# A nanobody against an archaeal Mrr domain protein

A methionine on one of the target's helices lies at the heart of this site, with several side chains of the starting nanobody gathered around it. The target is a restriction endonuclease type IV Mrr domain-containing protein from a Nitrososphaeria archaeon, possibly just one domain of it. Every structure and binding effect here is computed, and nothing has been measured.

Our target: MTFSSKDIISRILTTYLRLTCRGEQPKIKKISEEALAGEEIVVKTLREYGIGGEASSSERVRVASALIMMGVEGDRIARYLHWREFEELSAELLKEAGYTVYLDTRVRIDKKKYQIDLTAYSTGLLLVVDCKHWAKPPAYAQRRRIISMLEQRIKALAKLEGEVQVRITPIVLTLYEPRELIVEGYLYVPLRRITGFIEWFQNNYPHIRCIKTNVSLEKLKESSRRIISKSRFNDV

Our starting nanobody: QVQLQESGGGLVQAGGSLRLSCAASGSISRIHQMGWYRQAPGKQREFVAISLGRLKIYAGSVKGRFTISRDNAKNTVYLQMNSLEPEDTAVYYCNVPYGFSDYWGQGTQVTVSA

Predicted structure:
């Protein structure tokens, strides 16, 4: 099913993302001309998505999240995002899907330091997330390096011992649609699918790499630079 | 496995209102994203509205006239359709992405007469 550039909102938002990818501050008229949309609806749309016209990374991430939800192909979005913007995009979508998201978690084990860019918790599931902003699947050697890194990270997180029962689960979040969703027990999850992931995981975890253990969410919070949690709005 | 059941379609005159419902059931505890799509005869299926948490996205053609909402206790999403126009005539489908699949209802017909 194509949720293509024919929708006027999708056209406006895609054009905004493209025109701001190098730090330019596009005029409403330029967006209007290139999106084939009237200036009034351009202004209204940008306002509704909280865009103040300064092309900040947070504004761009909100636009990207809306485009993913509309079904715009992730590879089209990937070309206009910086890698840190993909991490923020992933964190926002995980938050909207009901996760508490921990960013830039640093764990010390036996004088070695481990940095985990994104960890997400919900419903007894603790995801260790590798965000790959690639337009296509990684080569075999890159995949082996990702797996090695993920193994180190899940084992390091398991050392934050506490009272909360979790399945620590490594995943690779992608903008591309992988041909194989489970490779050697490791999940390759297209970002647009993360919304139903919790329930799917609970039905399929015997085939997926994880560590079942008890962790301290307080130690995880203390080890993390930033935490994004669910808001007070109805997000179930 | 997710099952979706739409209801609330029918025939209505231009300017009228309808409320569509989509109840989700199966091996799920909670749905975070639900959406409405429509397909008119001879046209491609197009998105109408999507709800993810507090994020609500509408197609430009329905914005201001349609409202998506949901009842999480019932795993049910609604589409309130006001100020209906003949161009809104279509089969309306509910969609739930779950795991690596998209689940679709059978659809409900909405017909708007002039």
């Amino acid at each position: 099913m194509t949720f293509s550039s024919k929708d006027i909102i999708s056209r406006i938002l895609t054009t905004y993302l493209r025109l701001t990818c190098r730090g330019e501050q596009p005029k409403i008229k330029k967006i209007s001309e290139e999106a084939l949309a009237g200036e009034e609806i351009v202004v209204k749309t940008l306002r509704e998505y909280g865009i103040g016209g300064e092309a900040s990374s947070s504004e761009r991430v909100r636009v990207a999240s809306a485009l993913i939800m509309m079904g715009v192909e992730g590879d089209r979005i990937a070309r206009y995002l910086h890698w840190r913007e993909f991490e923020e995009l992933s964190a926002e979508l995980l938050k909207e899907a009901g996760y508490t998201v921990y960013l830039d978690t640093r764990v010390r084990i036996d004088k070695k330091k481990y940095q985990i860019d994104l960890t997400a918790y919900s419903t007894g599931l603790l995801l260790v997330v590798d965000c790959k902003h690639w337009a296509k699947p990684p080569a075999y050697a890159q995949r082996r390096r990702i797996i090695s890194m993920l193994e180190q990270r899940i084992k390091a997180l398991a050392k934050l011992e506490g009272e909360v029962q979790v399945r620590i689960t490594p995943i690779v979040l992608t903008l591309y649609e992988p041909r194989e969703l489970i490779v050697e027990g490791y999940l390759y999850v297209p970002l647009r699918r993360i919304t139903g992931f919790i329930e799917w995981f609970q039905n399929n975890y015997p085939h997926i790499r994880c560590i079942k253990t008890n962790v301290s969410l307080e130690k995880l919070k203390e080890s993390s630079r930033r935490i994004i949690s669910k808001s007070r709005f109805n997000d179930v | 496995q997710v099952q979706l059941q739409e209801s609330g379609g029918g025939l209505v005159q231009a300017g009228g209102s309808l409320r569509l419902s989509c109840a989700a059931s199966g091996s799920i505890s909670r749905i975070h994203q639900m959406g409405w799509y429509r397909q008119a005869p001879g046209k491609q299926r197009e998105f109408v509205a999507i709800s993810l948490g507090r994020l609500k996205i509408y197609a430009g053609s329905v914005k201001g006239r349609f409202t998506i909402s949901r009842d999480n206790a019932k795993n049910t999403v609604y589409l309130q359709m006001n100020s209906l126009e003949p161009e809104d005539t279509a089969v309306y489908y509910c969609n739930v992405p779950y795991g690596f699949s998209d689940y679709w209802g059978q659809g409900t017909q909405v017909t708007v007469s002039a």

Residues are numbered sequentially along each chain, without an antibody numbering scheme. Initially, the binder's CDR2 covers that methionine, Met69, while CDR1 reaches target Ala97 and Glu199, and CDR3 lies along target Arg193, Gly196 and Trp200.

Trial 1. I57V+S101A comes out ahead of the starting design in the prediction, and we keep both substitutions. In CDR2, Val57 rests against target Ala66, Met69 and Met70, as isoleucine does, while CDR3 position 101 only grazes target Arg193 either way. Binder Leu55 gains contact with target Met69 and Glu96. Perhaps the smaller valine lets CDR2 settle, but this trial cannot separate the two substitutions.

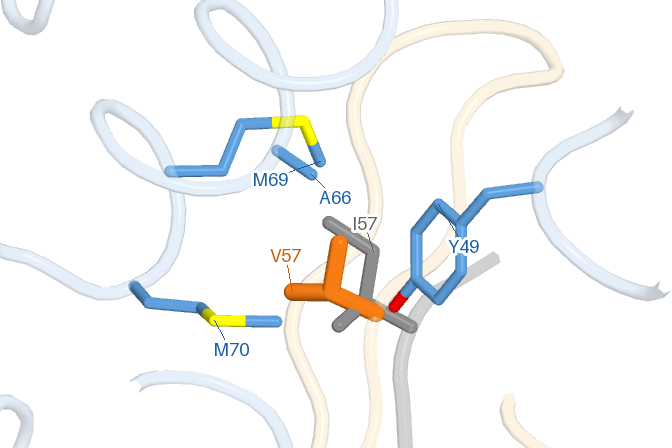
I57V, with the old side chain in gray, the new in orange, and target Tyr49, Ala66, Met69 and Met70 in blue. Dashes in these pictures mark polar contacts in a single prediction; a bond that most other predictions lack is treated as absent in the text.

Trial 2. With M34R, predicted affinity is higher, and this becomes the best design so far. Neither side chain at this CDR1 position touches the target consistently. Nearby, binder Arg30 and Ile31 gain packing against target Glu199 and Gly196 respectively, while binder Ser29 loses its hydrogen bond to Glu199. The benefit may be indirect, through a shift of the loop.

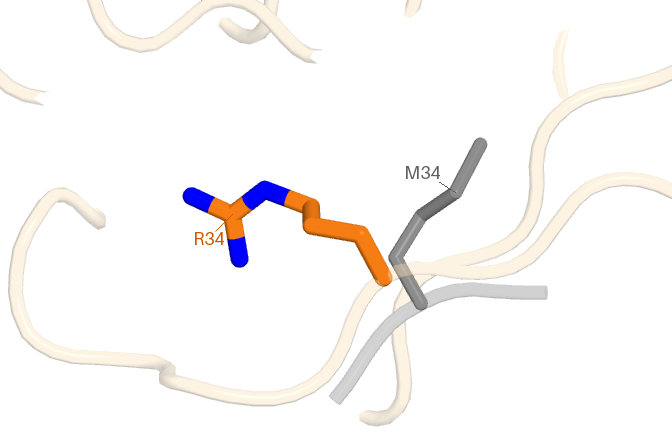
M34R, with no target residue near enough to draw.

Trial 3. Y58W is predicted to be neutral, so tyrosine stays. This CDR2 residue only brushes target Ile9, and tryptophan adds equally faint contacts with target Tyr49 and Met70. The larger ring apparently finds little to bury.

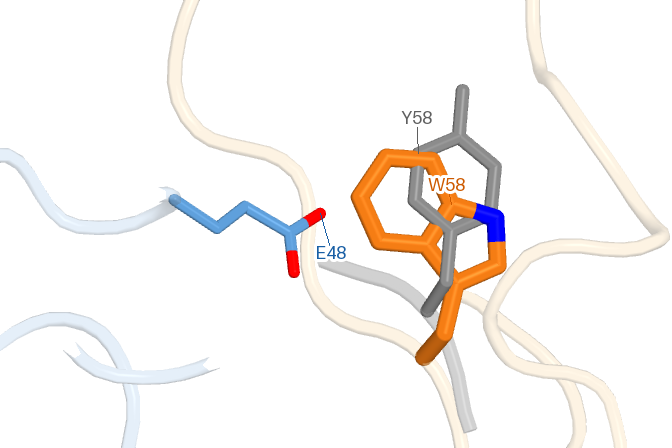
Y58W, shown with target Glu48.

Trial 4. F100D is predicted to bind better, and we carry it forward. In CDR3, phenylalanine lies against target Leu181, Leu187, Val189, Arg193 and Trp200, whereas aspartate keeps only Leu181. Binder Arg30 also loses its packing against target Glu199. In exchange, binder His32 hydrogen-bonds to the backbone of target Glu96, and target Asp235 gains a salt bridge from binder Lys56 and packing from binder Ser69. Removing the bulky ring may let the nanobody sit better elsewhere.

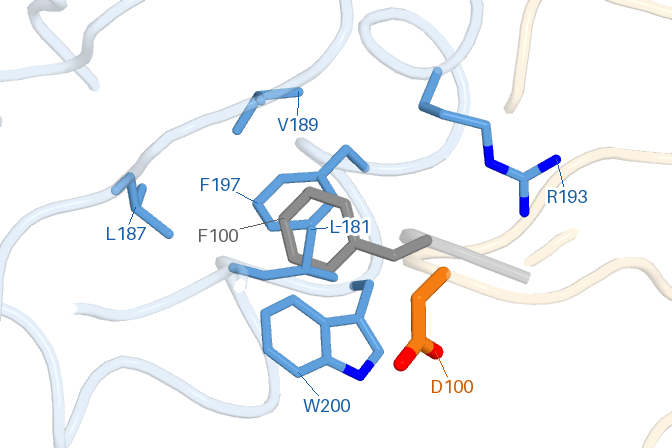
F100D among target Leu181, Leu187, Val189, Arg193, Phe197 and Trp200.

Trial 5. Y98F scores below the best design so far. The CDR3 ring still meets target Glu199 and Trp200, but without its hydroxyl it loses the hydrogen bond to target Asn203, a likely cause of the drop. Some contacts with target Phe233 and Asp235 also go, although binder Arg30 gains a salt bridge to Glu199.

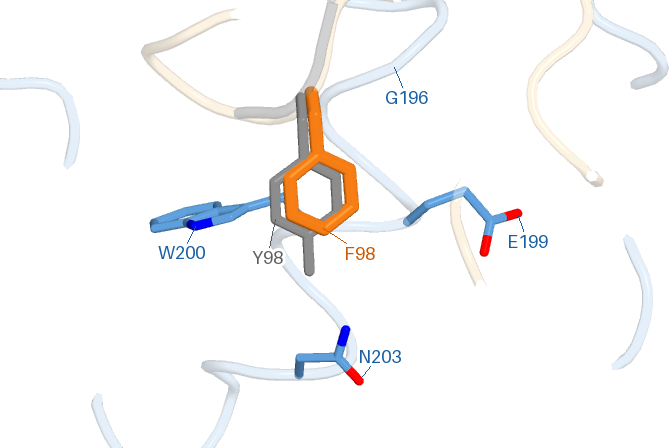
Y98F beside target Gly196, Glu199, Trp200 and Asn203.

Trial 6. L52K is predicted to be strongly deleterious. Leu52 in CDR2 nestles among target Met69, Glu96, Ala97 and Thr195. The lysine variant cannot be placed reliably, so we have no new contacts to read, but burying a charge in this snug spot is plausibly costly.

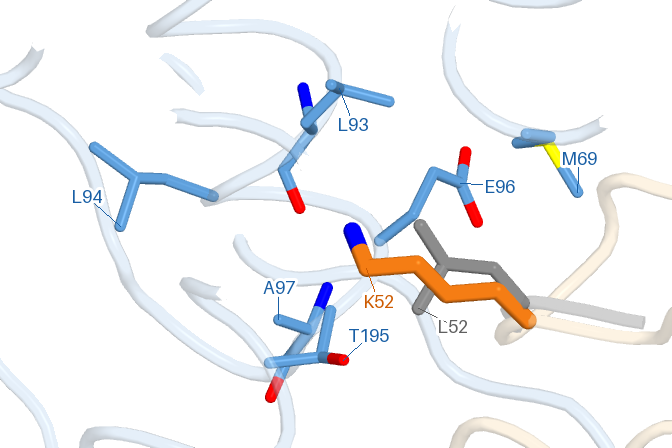
L52K laid onto the earlier design's pose, with target Met69, Leu93, Leu94, Glu96, Ala97 and Thr195.

Trial 7. R54Y+A101R falls far behind in the prediction. CDR2 position 54 keeps its backbone hydrogen bond to target Glu96, but trades target Phe233 for Lys230. CDR3 position 101 loses its backbone hydrogen bond to target Arg193, whose charge may repel the incoming arginine. Binder Ser69 and Arg70 also lose contacts with the target's C-terminal loop. Either substitution could be responsible.

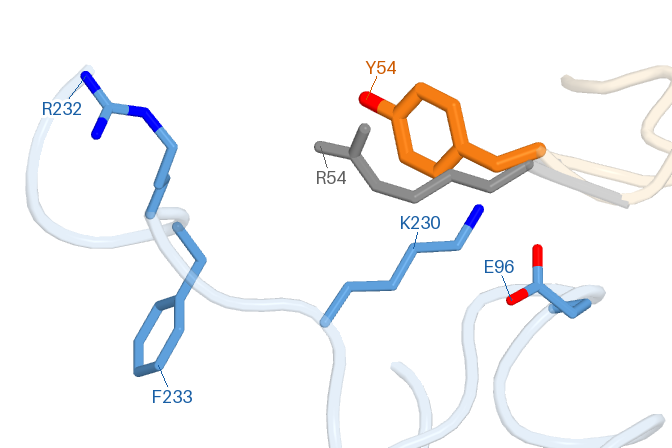
R54Y with target Glu96, Lys230, Arg232 and Phe233.

Trial 8. For Q33L, predicted affinity is much lower. Gln33 in CDR1 touches target Thr195 and hydrogen-bonds to it, while leucine, lacking a polar group, merely skims target Arg192. Neighbouring binder Ile31 and His32 lose contacts too, and gains elsewhere do not compensate. The amide seems to anchor this loop.

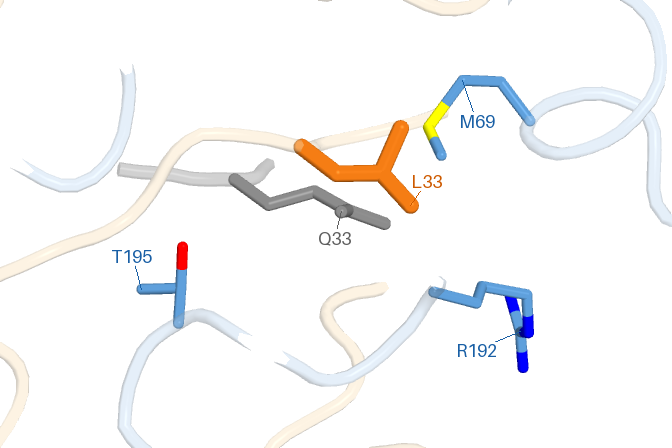
Q33L with target Met69, Arg192 and Thr195.

Trial 9. Y58F is predicted to bind worse. Both rings only graze target Ile9 and Met70, with phenylalanine also brushing Tyr49. Elsewhere, binder His32, Arg54 and Val57 lose packing against target Ala97, Phe233 and Met69 respectively. The local contacts do not explain why the hydroxyl matters.

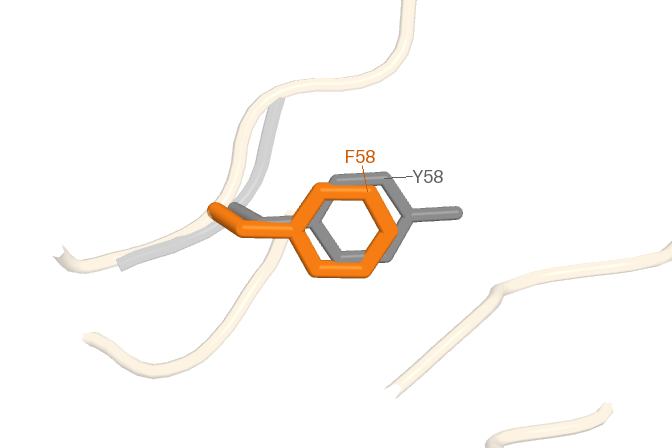
Y58F, with no target residue close enough to show.

Trial 10. L52M comes out behind in the prediction. Methionine keeps target Glu96, Ala97 and Thr195 but exchanges Met69 for Leu93, and binder Gln33 loses its hydrogen bond to Thr195. Being hydrophobic appears insufficient here, and leucine's branched shape probably matters too.

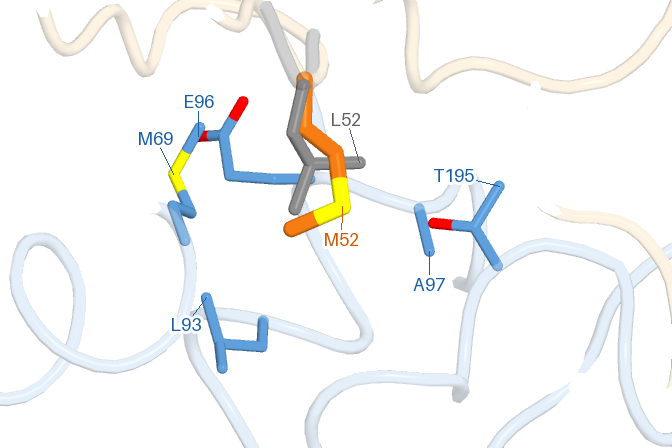
L52M among target Met69, Leu93, Glu96, Ala97 and Thr195.

Trial 11. R30H scores far below the best design so far. Histidine in CDR1 hydrogen-bonds to target Glu199, which arginine now hardly reaches. However, the salt bridge from binder Lys56 to target Asp235 disappears, along with framework packing against that target loop, and binder Arg54 approaches the like charge of target Lys95. These distant costs seem to outweigh the new bond.

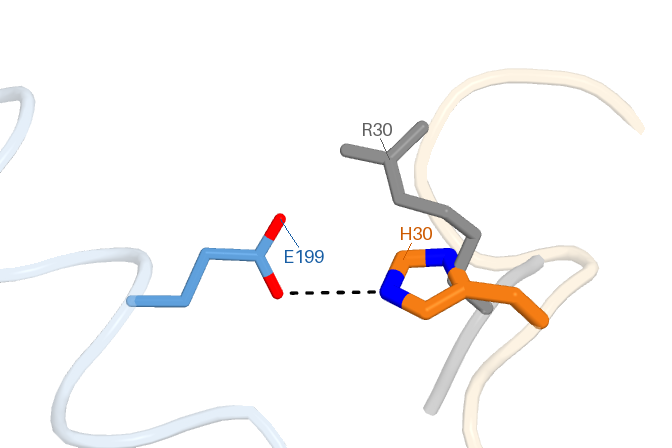
R30H beside target Glu199.

Trial 12. V57I is predicted to bind far worse. Valine fits against target Ala66, Met69 and Met70, whereas restoring isoleucine leaves no trustworthy model of the complex. The starting design accommodates isoleucine on this same patch, so the cost of the extra carbon probably depends on the other substitutions we have kept.

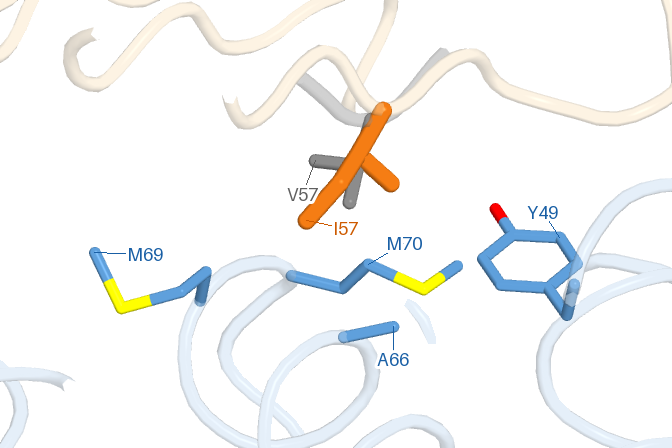
V57I with target Tyr49, Ala66, Met69 and Met70.

Trial 13. With L52R, predicted affinity is far lower. Arginine forms a salt bridge with target Glu96, hydrogen-bonds to Ser65 and touches Met69 and Leu93. Yet it gives up leucine's contacts with target Ala97 and Thr195, and binder His32 and Gln33 lose their hydrogen bonds. A longer side chain here may unseat CDR1.

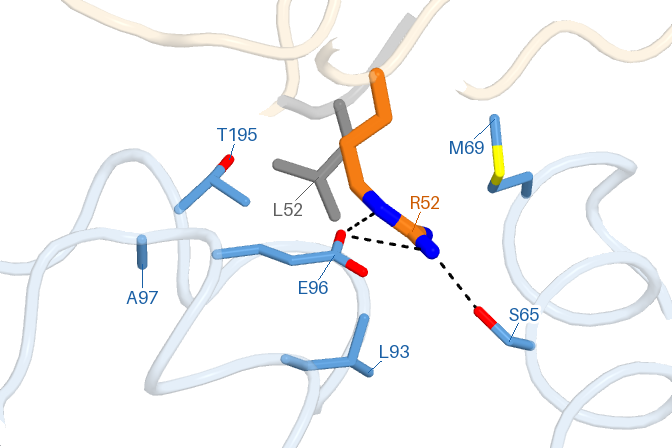
L52R among target Ser65, Met69, Leu93, Glu96, Ala97 and Thr195.

Trial 14. R54I+G99P is predicted to be highly deleterious. Position 54 loses its backbone hydrogen bond to target Glu96 and its contact with Phe233. In CDR3, Pro99 presses against target Leu181, Phe197 and Trp200, but glycine's backbone hydrogen bonds to target Arg193 and Gly196 vanish. Proline's rigidity and missing amide hydrogen could explain that loss, though neither substitution is tested alone.

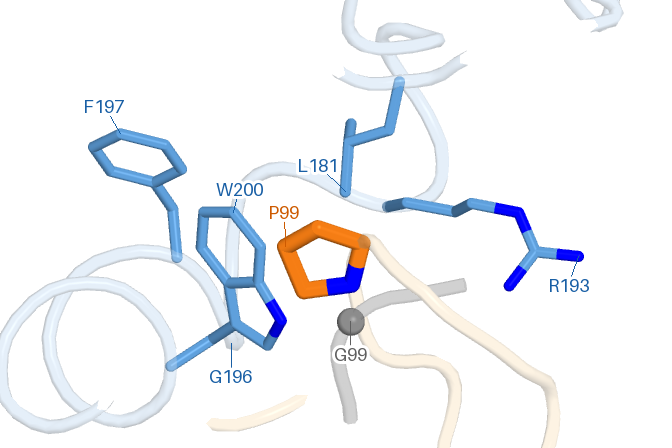
G99P with target Leu181, Arg193, Gly196, Phe197 and Trp200.

Trial 15. I50F+D102Q lands far behind in the prediction. Ile50 in CDR2 touches target Met69, and Asp102 in CDR3 forms a salt bridge with target Arg193. The variant has no dependable placement, so crowding by the ring and loss of the charge both remain possible causes.

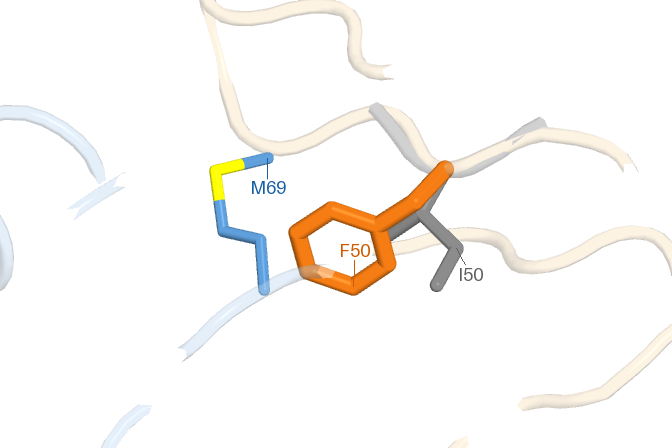
I50F laid onto the earlier design's pose, with target Met69.

The overall best is the design from trial 4, carrying M34R+I57V+F100D+S101A. It is predicted to bind far better than the start, and its interface is modelled with confidence.

Our final nanobody: QVQLQESGGGLVQAGGSLRLSCAASGSISRIHQRGWYRQAPGKQREFVAISLGRLKVYAGSVKGRFTISRDNAKNTVYLQMNSLEPEDTAVYYCNVPYGDADYWGQGTQVTVSA

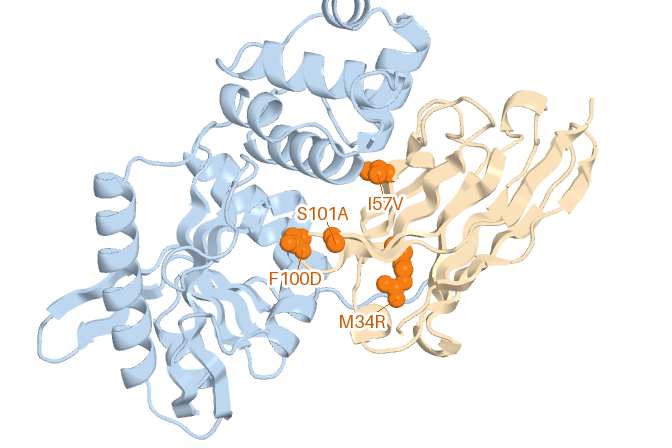
The whole final complex, with the target pale blue, the binder pale orange and the side chains that differ from the start as orange spheres.

So what does this target want? Around target Met69, the predictions favor compact, branched hydrophobic side chains, namely binder Leu52 and Val57, alongside Ile50 and Leu55. Along the helix from target Arg193 to Asn203, they favor polar partners: the amide of binder Gln33, the hydroxyl of Tyr98, and probably the backbone of Gly99 and the charge of Asp102. They also prefer binder Arg34 and Asp100 to the original hydrophobic residues, and retain Arg30 and Tyr58, although all four make little direct contact.

The predictions argue against long or charged side chains at binder position 52, extra bulk at 57, and stripping polar groups from 33 or 98. They also tend to favor keeping the hold of binder Arg54, Lys56 and the framework on target Phe233 and Asp235, so judge each new contact by what happens across the whole interface.